# Antibody variants against a DUF3243 domain-containing protein

The target was a DUF3243 domain-containing protein from Clostridiales Family XVII. Incertae Sedis.

Target sequence: MAKGVPGSFRDLKSRTAEKLRKGENDVPEDVVEMGNSMLNAGVEPKSPQDRVAKRMWKNSGPREKEALAGMVTRMAKDDNEKS

Starting antibody Fv, each chain numbered sequentially: VH: EVQLVESGGGLVQPGGSLRLSCAASGFTFSNYGMNWVRQAPGKGLEWVGEINNEQLALTTHYAESVKGRFTISRDDSKNSLYLQMNSLKTEDTAVYYCARAYDVLGLVEEPGANEAPWGQGTTVTVSS VL: DIVMTQTPLSLSVTPGQPASISCKSSQSLKNFFGNSDLNWVLQKPGQSPQRLIYEASKRFSGVPDRFSGSGSGTDFTLKISRVEAEDVGVYYCMQTYDWDTFGQGTKLEIK

Folding the sequences together gives this model.
Amino acid sequence: MAKGVPGSFRDLKSRTAEKLRKGENDVPEDVVEMGNSMLNAGVEPKSPQDRVAKRMWKNSGPREKEALAGMVTRMAKDDNEKS
Amino acid sequence: EVQLVESGGGLVQPGGSLRLSCAASGFTFSNYGMNWVRQAPGKGLEWVGEINNEQLALTTHYAESVKGRFTISRDDSKNSLYLQMNSLKTEDTAVYYCARAYDVLGLVEEPGANEAPWGQGTTVTVSS
Amino acid sequence: DIVMTQTPLSLSVTPGQPASISCKSSQSLKNFFGNSDLNWVLQKPGQSPQRLIYEASKRFSGVPDRFSGSGSGTDFTLKISRVEAEDVGVYYCMQTYDWDTFGQGTKLEIK
């Protein structure tokens, strides 16, 4: 079982939110790396949302992946602020 | 009227530094990612790098030829884009243009009818 | 790295006649939405570049309808149905899929 590879889209978002709370730099770049690692490791989707997220990532070019990662980072930032 | 105006170009020695600015007007600057593109004398166009907007977490990306030496930043309150150029080389001699980046996710609701042109360019000459 | 190859690199056209420029990418430019991330850019003599076409076939605002783009994936074409004197300049294709890469340019001249 590879550590540092998210098991689901929810897990990816949770890790992103934690990185933001810790004040880490380059969080969107980490999101891209995590998404790519999930795809490369063959992580199986566990929910309809996971299947959609995997399909989107698999069919995205580099610029699209960075944009998607930016959106995930913003969502995680917003989630942190509500808590 | 959409306008982009570059400034800050000049003559500088190799190893020197220079900061370029791009002043934007006539559109909602904060909604757009922004590019720098350059053109060496007598050569074609070369992309330099991009900065996304706040909605996309201000991510940046650079051409390999400038990575580690150039830094793109923006100040949405001043409608301004910047390019900090360090460790300049003679190969960096070019006209530098700023431009709006492609809306890759289709998030901007301002359609292409009022798309910004590229700016008029500012000239950087790196010479001994 | 995506390599963009334009042909021809130089084109001499009689006014009023059509012109066609080819652009090929080393890999598919189809994005998540099924569109091709391919732009056409014109640089007229002594001027800054201006955008003509995005998503392979869509004209930017103010671009005359005599300019048309076609193709998808890896093979793209820019056509000018009736060349005018003001169309002189260098035409670049530009992929926007994996950041930005320009073709070598095609110089259009009037003969």
């Amino acid at each position: 079982m590879a550590k540092g590879v998210p098991g689901s889209f929810r897990d990816l978002k949770s890790r992103t939110a934690e990185k933001l709370r810790k004040g880490e730099n380059d969080v969107p770049e980490d999101v891209v790396e995590m998404g790519n690692s999930m795809l490369n490791a063959g992580v199986e989707p566990k929910s309809p949302q996971d299947r959609v997220a995997k399909r989107m990532w698999k069919n995205s070019g580099p610029r699209e992946k960075e944009a998607l990662a930016g959106m995930v980072t913003r969502m995680a930032k917003d989630d942190n602020e509500k808590s | 009227e959409v306008q982009l105006v570059e400034s800050g170009g000049g003559l500088v020695q190799p190893g020197g530094s220079l900061r370029l600015s791009c002043a934007a007007s006539g559109f909602t600057f904060s909604n757009y990612g922004m590019n720098w593109v350059r053109q060496a004398p007598g050569k074609g166009l070369e992309w330099v790098g991009e900065i996304n907007n706040e909605q996309l977490a201000l991510t940046t990306h650079y051409a390999e030829s400038v990575k580690g030496r150039f830094t793109i930043s923006r100040d949405d309150s001043k409608n301004s884009l910047y390019l900090q150029m360090n460790s300049l080389k003679t190969e960096d001699t070019a006209v530098y243009y700023c431009a709006r980046a492609y809306d890759v996710l289709g998030l901007v609701e301002e359609p292409g009818a009022n798309e910004a042109p590229w700016g008029q360019g500012t000239t950087v000459t790196v010479s001994s | 790295d995506i390599v963009m190859t334009q042909t021809p690199l130089s084109l001499s056209v009689t006014p009023g006649q059509p012109a066609s420029i080819s652009c090929k990418s080393s890999q598919s430019l189809k994005n998540f939405f099924g569109n091709s991330d391919l732009n056409w850019v014109l640089q007229k003599p002594g001027q800054s570049p201006q955008r003509l076409i995005y998503e392979a076939s869509k004209r930017f605002s103010g671009v005359p309808d005599r300019f048309s783009g076609s193709g998808s994936g890896t093979d793209f074409t820019l056509k000018i149905s009736r060349v005018e004197a003001e169309d002189v300049g260098v035409y670049y294709c530009m992929q926007t899929y994996d950041w930005d890469t320009f073709g070598q340019g095609t110089k259009l001249e009037i003969k």

All structures and binding effects described here came from computation, and none was measured.

## The heavy-chain loops and their light-chain neighbours

In step 1, following heavy-chain p.Glu54Ser and p.Thr59Met, the complex was predicted to be about as stable as the starting one. Ser54 gave up the glutamate's faint contacts with target Arg74 and Lys77. The longer Met59 kept target Pro28 and Glu66 and also reached Glu29, while heavy-chain Leu105 lost target Leu68 and Met71. Gains and losses may have cancelled, and neither mutation was kept.

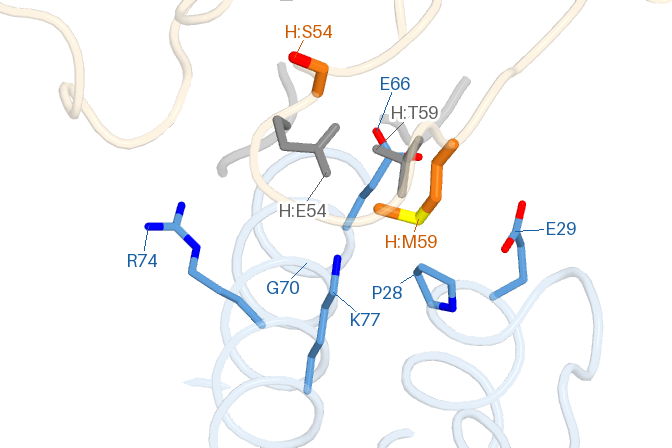
Heavy-chain p.Thr59Met and p.Glu54Ser, with old side chains gray, new ones orange, and target residues, including Pro28, Glu66 and Arg74, blue. Each close-up shows one of several predicted models, with close polar atoms joined by dashes; the text counts only contacts that most of the models share.

In step 2, heavy-chain p.Ala57Glu was expected to leave binding much as it was. Ala57 had rested against target Gly70 and Thr73. Glutamate kept both, reached target Pro28 and formed salt bridges with Arg74 and Lys77. Such charge pairs may only just repay the cost of shedding water and ordering flexible side chains. Alanine stayed.

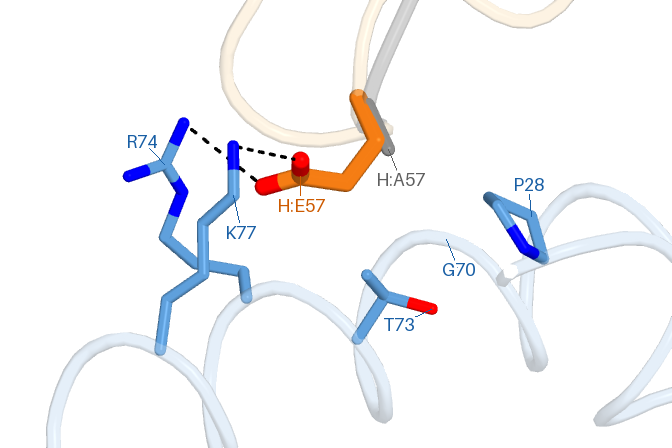
Heavy-chain p.Ala57Glu with target Pro28, Gly70, Thr73, Arg74 and Lys77.

Step 3 introduced heavy-chain p.Glu50Trp and p.Leu107Tyr, and the result was a predicted decline in binding. Glu50 had formed a salt bridge with target Arg63, and Leu107 had grazed target Met71. The variant could not be placed reliably on the target, so loss of the charge pair was only a plausible cause. Both mutations were dropped.

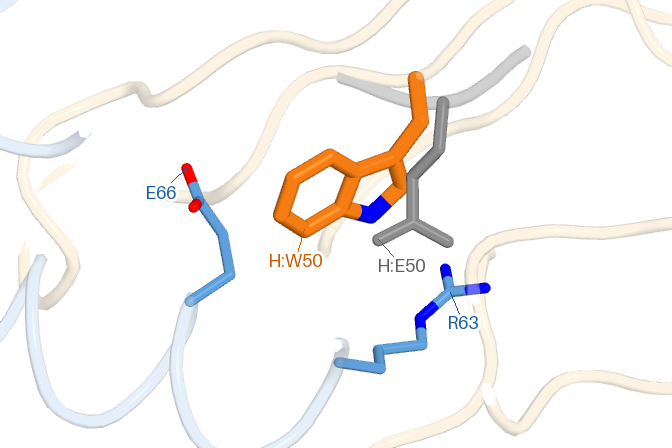
Heavy-chain p.Glu50Trp with target Arg63 and Glu66.

Following heavy-chain p.Ala57Tyr and light-chain p.Trp99Val in step 4, the modelled complex was about equally stable. Tyr57 traded target Gly70 for Pro28 while keeping Thr73. Trp99 had lain against target Arg63 and Glu66, whereas Val99 offered only a backbone hydrogen bond to Arg63. Heavy-chain Thr59 and Leu105 also lost packing, perhaps offset by new hydrogen bonds from heavy-chain Asn52 and Gln55 to target Glu66 and Arg74, respectively. Neither mutation was kept.

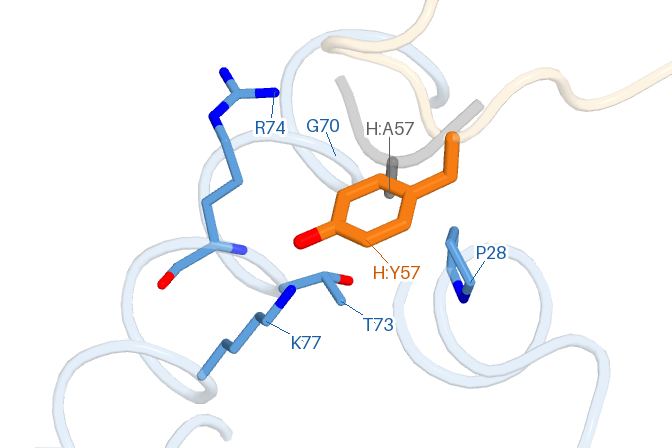
Heavy-chain p.Ala57Tyr with target Pro28, Gly70 and Thr73.

In step 5, heavy-chain p.Leu105Asp with light-chain p.Phe32Trp was expected to weaken binding. Leu105 had covered target Ala67, Leu68 and Met71, while Phe32 had met target Met56 and Asn59. No dependable arrangement emerged for the variant. A charge on a nonpolar patch or an oversized ring could each have been responsible, and both were discarded.

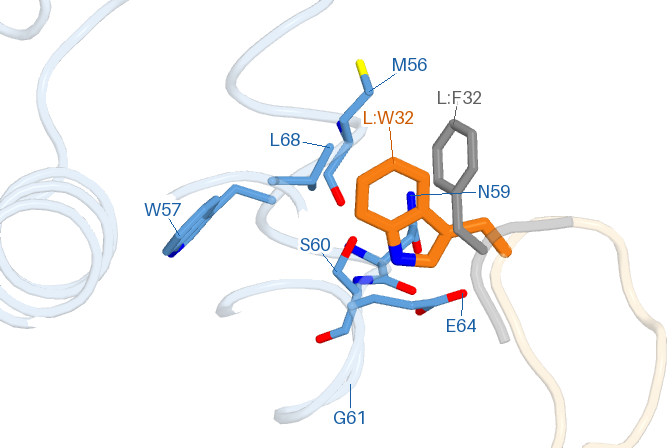
Light-chain p.Phe32Trp, overlaid on the earlier design's pose, with target Met56, Asn59 and Glu64.

Introducing light-chain p.Trp99Glu in step 6 brought a decline in predicted binding. The tryptophan had spanned target Arg63 and Glu66, but the variant's placement was too uncertain to read new contacts. Since valine had been tolerated in step 4, albeit with a second mutation, a negative charge near target Glu66 seemed a likelier problem than lost bulk alone. Tryptophan stayed.

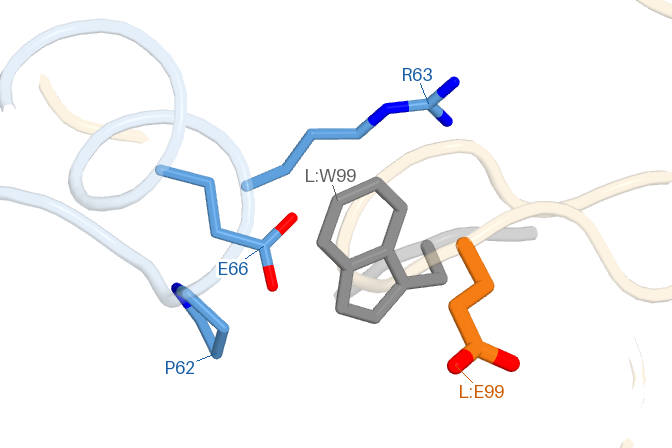
Light-chain p.Trp99Glu with target Pro62, Arg63 and Glu66.

After heavy-chain p.Gln55Trp in step 7, the computed stability was essentially unchanged. Gln55 had only brushed target Gly70, Met71 and Arg74. The new ring settled against that arginine, but heavy-chain Ala57 lost target Thr73, possibly an even trade. The starting antibody remained the best design so far.

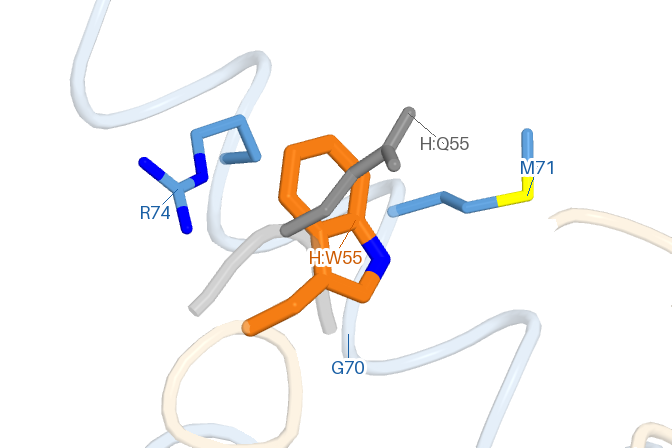
Heavy-chain p.Gln55Trp with target Gly70, Met71 and Arg74.

## The light-chain loops and the surroundings of target Arg63

In step 8, light-chain p.Asp98Ala was expected to improve binding. Asp98 had pressed against target Pro62, which alanine hardly reached. However, neighbouring light-chain Trp99 gained contact with that proline and a hydrogen bond to target Glu66. Removing a carboxylate that lacked a salt-bridge partner on the target may have let the loop settle, even though heavy-chain Glu50 now lay near the like charge of target Glu66. This became the best design so far.

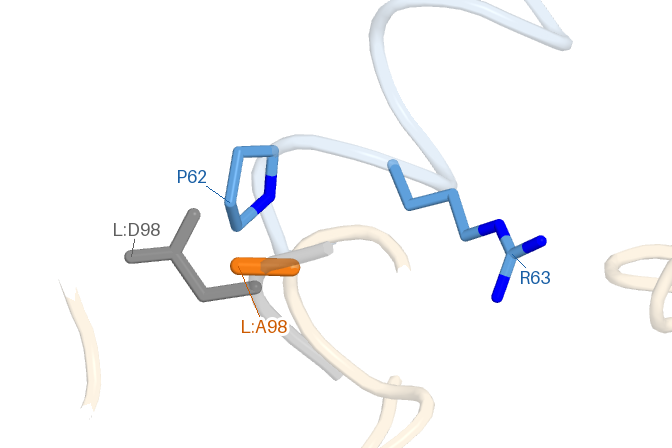
Light-chain p.Asp98Ala with target Pro62 and Arg63.

Step 9 added light-chain p.Phe32Leu and p.Thr96Asp, giving no real shift in predicted binding. Leu32 preserved the contacts with target Met56 and Asn59 and the backbone hydrogen bond to Glu64. Asp96 kept a backbone hydrogen bond to target Arg63 without adding a salt bridge, while light-chain Trp99 lost its hydrogen bonds to target Arg63 and Glu66. The pair was not carried forward.

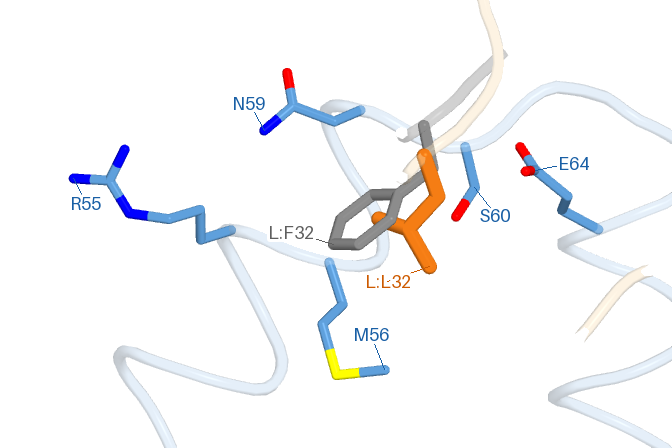
Light-chain p.Phe32Leu with target Met56, Asn59 and Glu64.

Following heavy-chain p.Glu50Ile and light-chain p.Asp100Arg in step 10, the complex was predicted to be less stable. Both acids had formed salt bridges with target Arg63, and neither replacement held any lasting contact with the target. Light-chain Asp37 took up that arginine, while heavy-chain Glu54, Leu56 and Ala57 lost contacts further along the helix. The rearrangement apparently could not replace the original charge pairs, and both acids were retained.

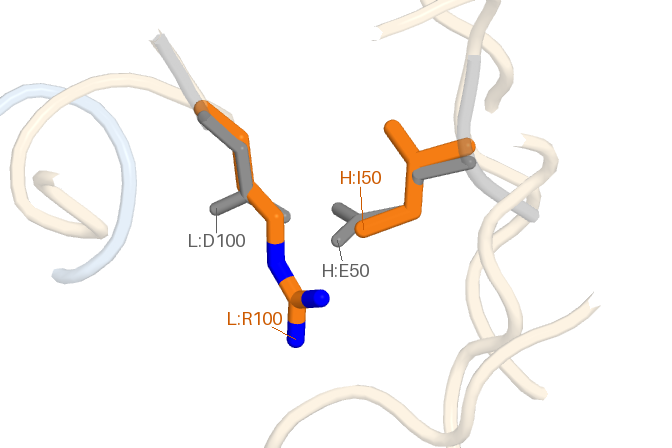
Heavy-chain p.Glu50Ile and light-chain p.Asp100Arg, with the old binder overlaid on the new pose.

In step 11, light-chain p.Phe33Asn was expected to make little difference to binding. Phe33 had merely skimmed target Glu64, and asparagine made no persistent contact, suggesting that this position contributed little. Adjacent light-chain Phe32 shifted its packing from target Met56 to Glu64. The mutation was set aside.

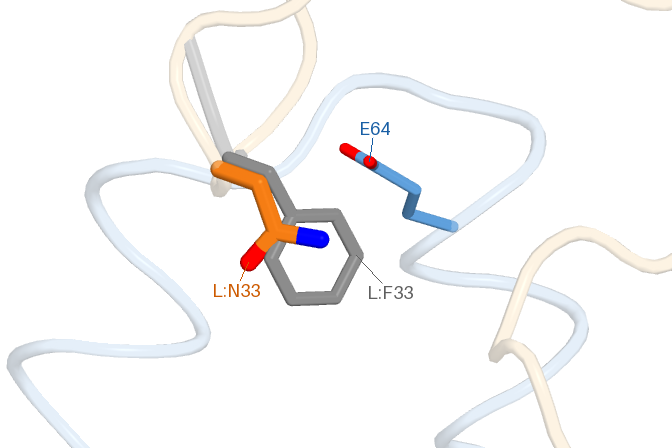
Light-chain p.Phe33Asn with target Glu64.

Step 12 introduced light-chain p.Phe32Leu and p.Thr96Met, and the result was a predicted improvement in binding. Leu32 met target Met56, Asn59 and Glu64 as phenylalanine had, and Met96 kept the backbone hydrogen bond to target Arg63, so the contacts did not explain the gain. This variant differed from that of step 9 only at position 96, however, showing that methionine was favored over aspartate alongside Leu32. Both mutations entered the best design so far.

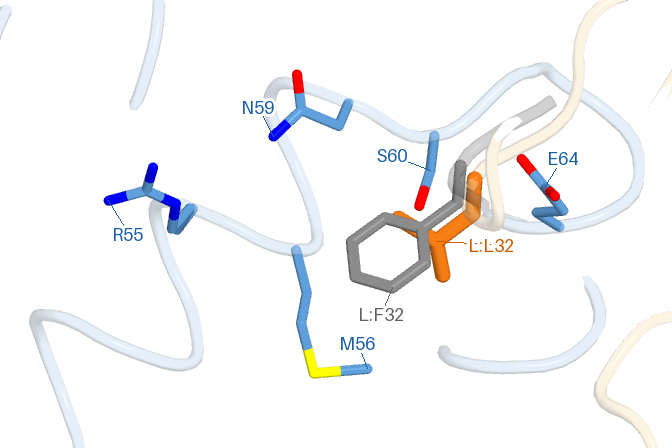
Light-chain p.Phe32Leu with target Arg55, Met56, Asn59, Ser60 and Glu64.

Following light-chain p.Leu32Ile and p.Met96Ser in step 13, the modelled complex was far less stable. Ile32 still touched target Met56 but leaned on Glu64 in place of Asn59, and both positions kept their backbone hydrogen bonds. These small changes hardly accounted for so large a drop. Isoleucine's branching near the backbone or serine's smaller size might have altered the loops, and neither was kept.

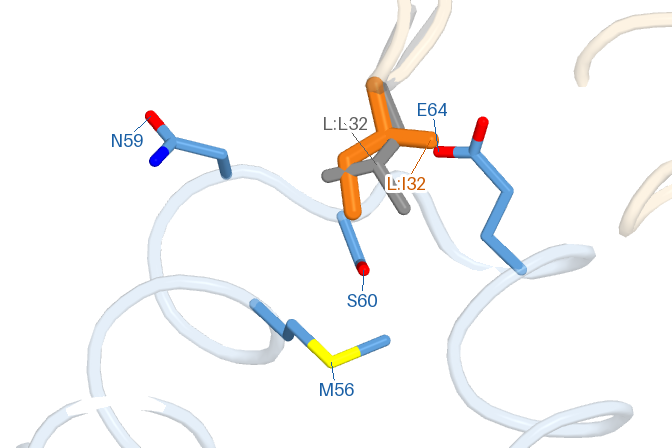
Light-chain p.Leu32Ile with target Met56, Asn59 and Glu64.

## The heavy-chain loops along target Arg63 to Arg74

In step 14, heavy-chain p.Tyr102Pro with light-chain p.Phe60Asp was expected to improve binding. Pro102 lay against target Arg63, as tyrosine had, and light-chain position 60 had no consistent target contact before or after. Elsewhere, heavy-chain Leu107 closed onto target Met71, light-chain Ala98 onto target Pro62, and light-chain Tyr97 gained a hydrogen bond between its backbone and that of target Arg63. Proline may have stiffened its loop in a useful shape, but neither mutation was tested alone. Both were carried forward.

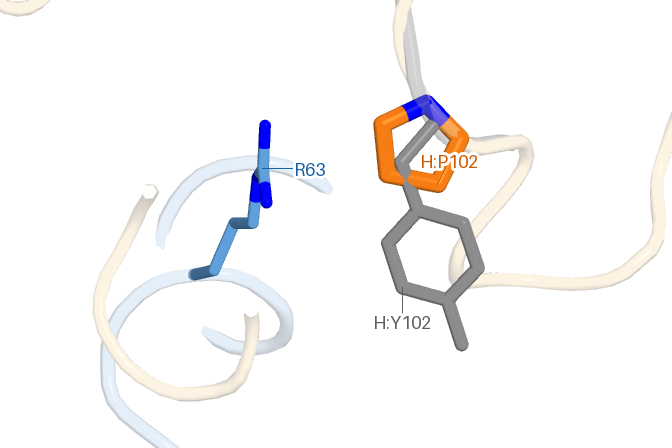
Heavy-chain p.Tyr102Pro with target Arg63.

Introducing heavy-chain p.Gln55Ile in step 15 produced a decline in computed binding. Both side chains made only glancing contact with target Gly70, Met71 and Arg74, and heavy-chain Glu54 even gained a backbone hydrogen bond to that arginine. The contacts left the decline unexplained, and glutamine stayed.

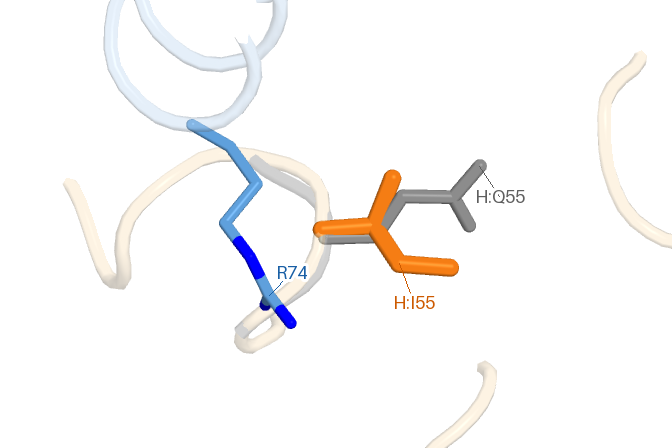
Heavy-chain p.Gln55Ile with target Arg74.

After heavy-chain p.Glu50Trp in step 16, the complex was predicted to be far less stable. Tryptophan rested against target Glu66 but gave up the salt bridge to Arg63. Heavy-chain Glu54, Pro102 and Val104 also lost their respective contacts with target Arg74, Arg63 and Glu64. Here, unlike in step 3, the mutation stood alone, and it probably both removed a key charge and crowded the interface. It was rejected.

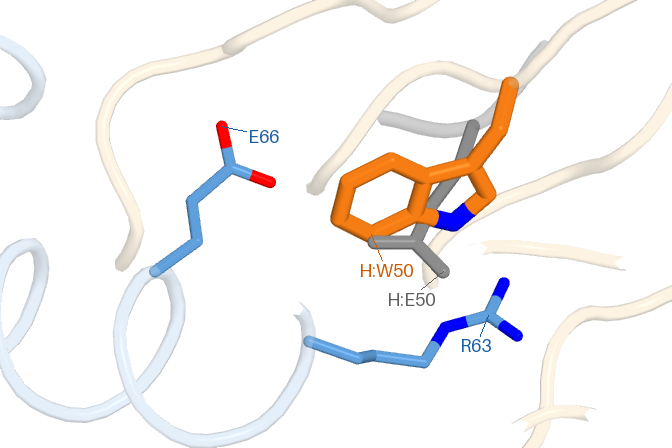
Heavy-chain p.Glu50Trp with target Arg63 and Glu66.

## The whole interface

The best design overall came from step 14, carrying heavy-chain p.Tyr102Pro and light-chain p.Phe32Leu, p.Phe60Asp, p.Thr96Met and p.Asp98Ala. Its predicted binding ranked far above that of the starting antibody, with moderate confidence in the modelled interface.

Final sequence: VH: EVQLVESGGGLVQPGGSLRLSCAASGFTFSNYGMNWVRQAPGKGLEWVGEINNEQLALTTHYAESVKGRFTISRDDSKNSLYLQMNSLKTEDTAVYYCARAPDVLGLVEEPGANEAPWGQGTTVTVSS VL: DIVMTQTPLSLSVTPGQPASISCKSSQSLKNLFGNSDLNWVLQKPGQSPQRLIYEASKRDSGVPDRFSGSGSGTDFTLKISRVEAEDVGVYYCMQMYAWDTFGQGTKLEIK

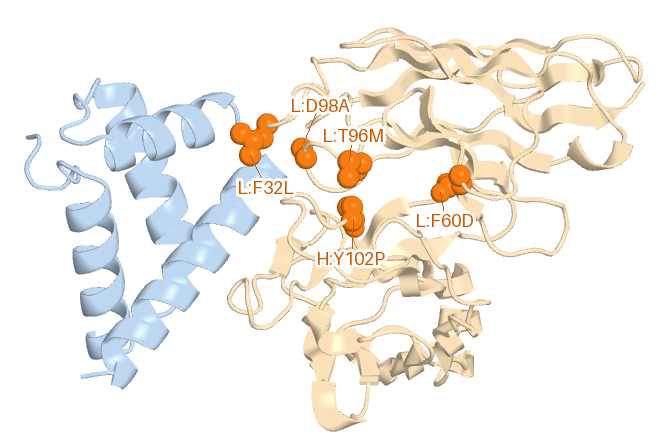
The whole final complex, with the target pale blue, the binder pale orange and side chains that differ from the start as orange spheres.

The predictions favored a binder built around target Arg63, with acids at heavy-chain 50 and light-chain 100 pairing with its charge, and light-chain 96, 97 and 99 making backbone hydrogen bonds. Nonpolar heavy-chain Leu56, Leu105 and Leu107 covered the target's Ala67, Leu68 and Met71 patch, while light-chain Trp99 spanned target Pro62, Arg63 and Glu66.

They also favored small, neutral alanine over aspartate at light-chain 98, light-chain Leu32 together with Met96, and heavy-chain Pro102 together with light-chain Asp60. Larger side chains at heavy-chain 55, 57 and 59 brought no predicted benefit, even when they added contacts.

The predictions argued against a bulky, uncharged residue at heavy-chain 50, isoleucine at heavy-chain 55 and glutamate at light-chain 99. They also disfavored light-chain Ile32 with Ser96, heavy-chain Asp105 with light-chain Trp32, and heavy-chain Ile50 with light-chain Arg100, although these were assessed only as pairs.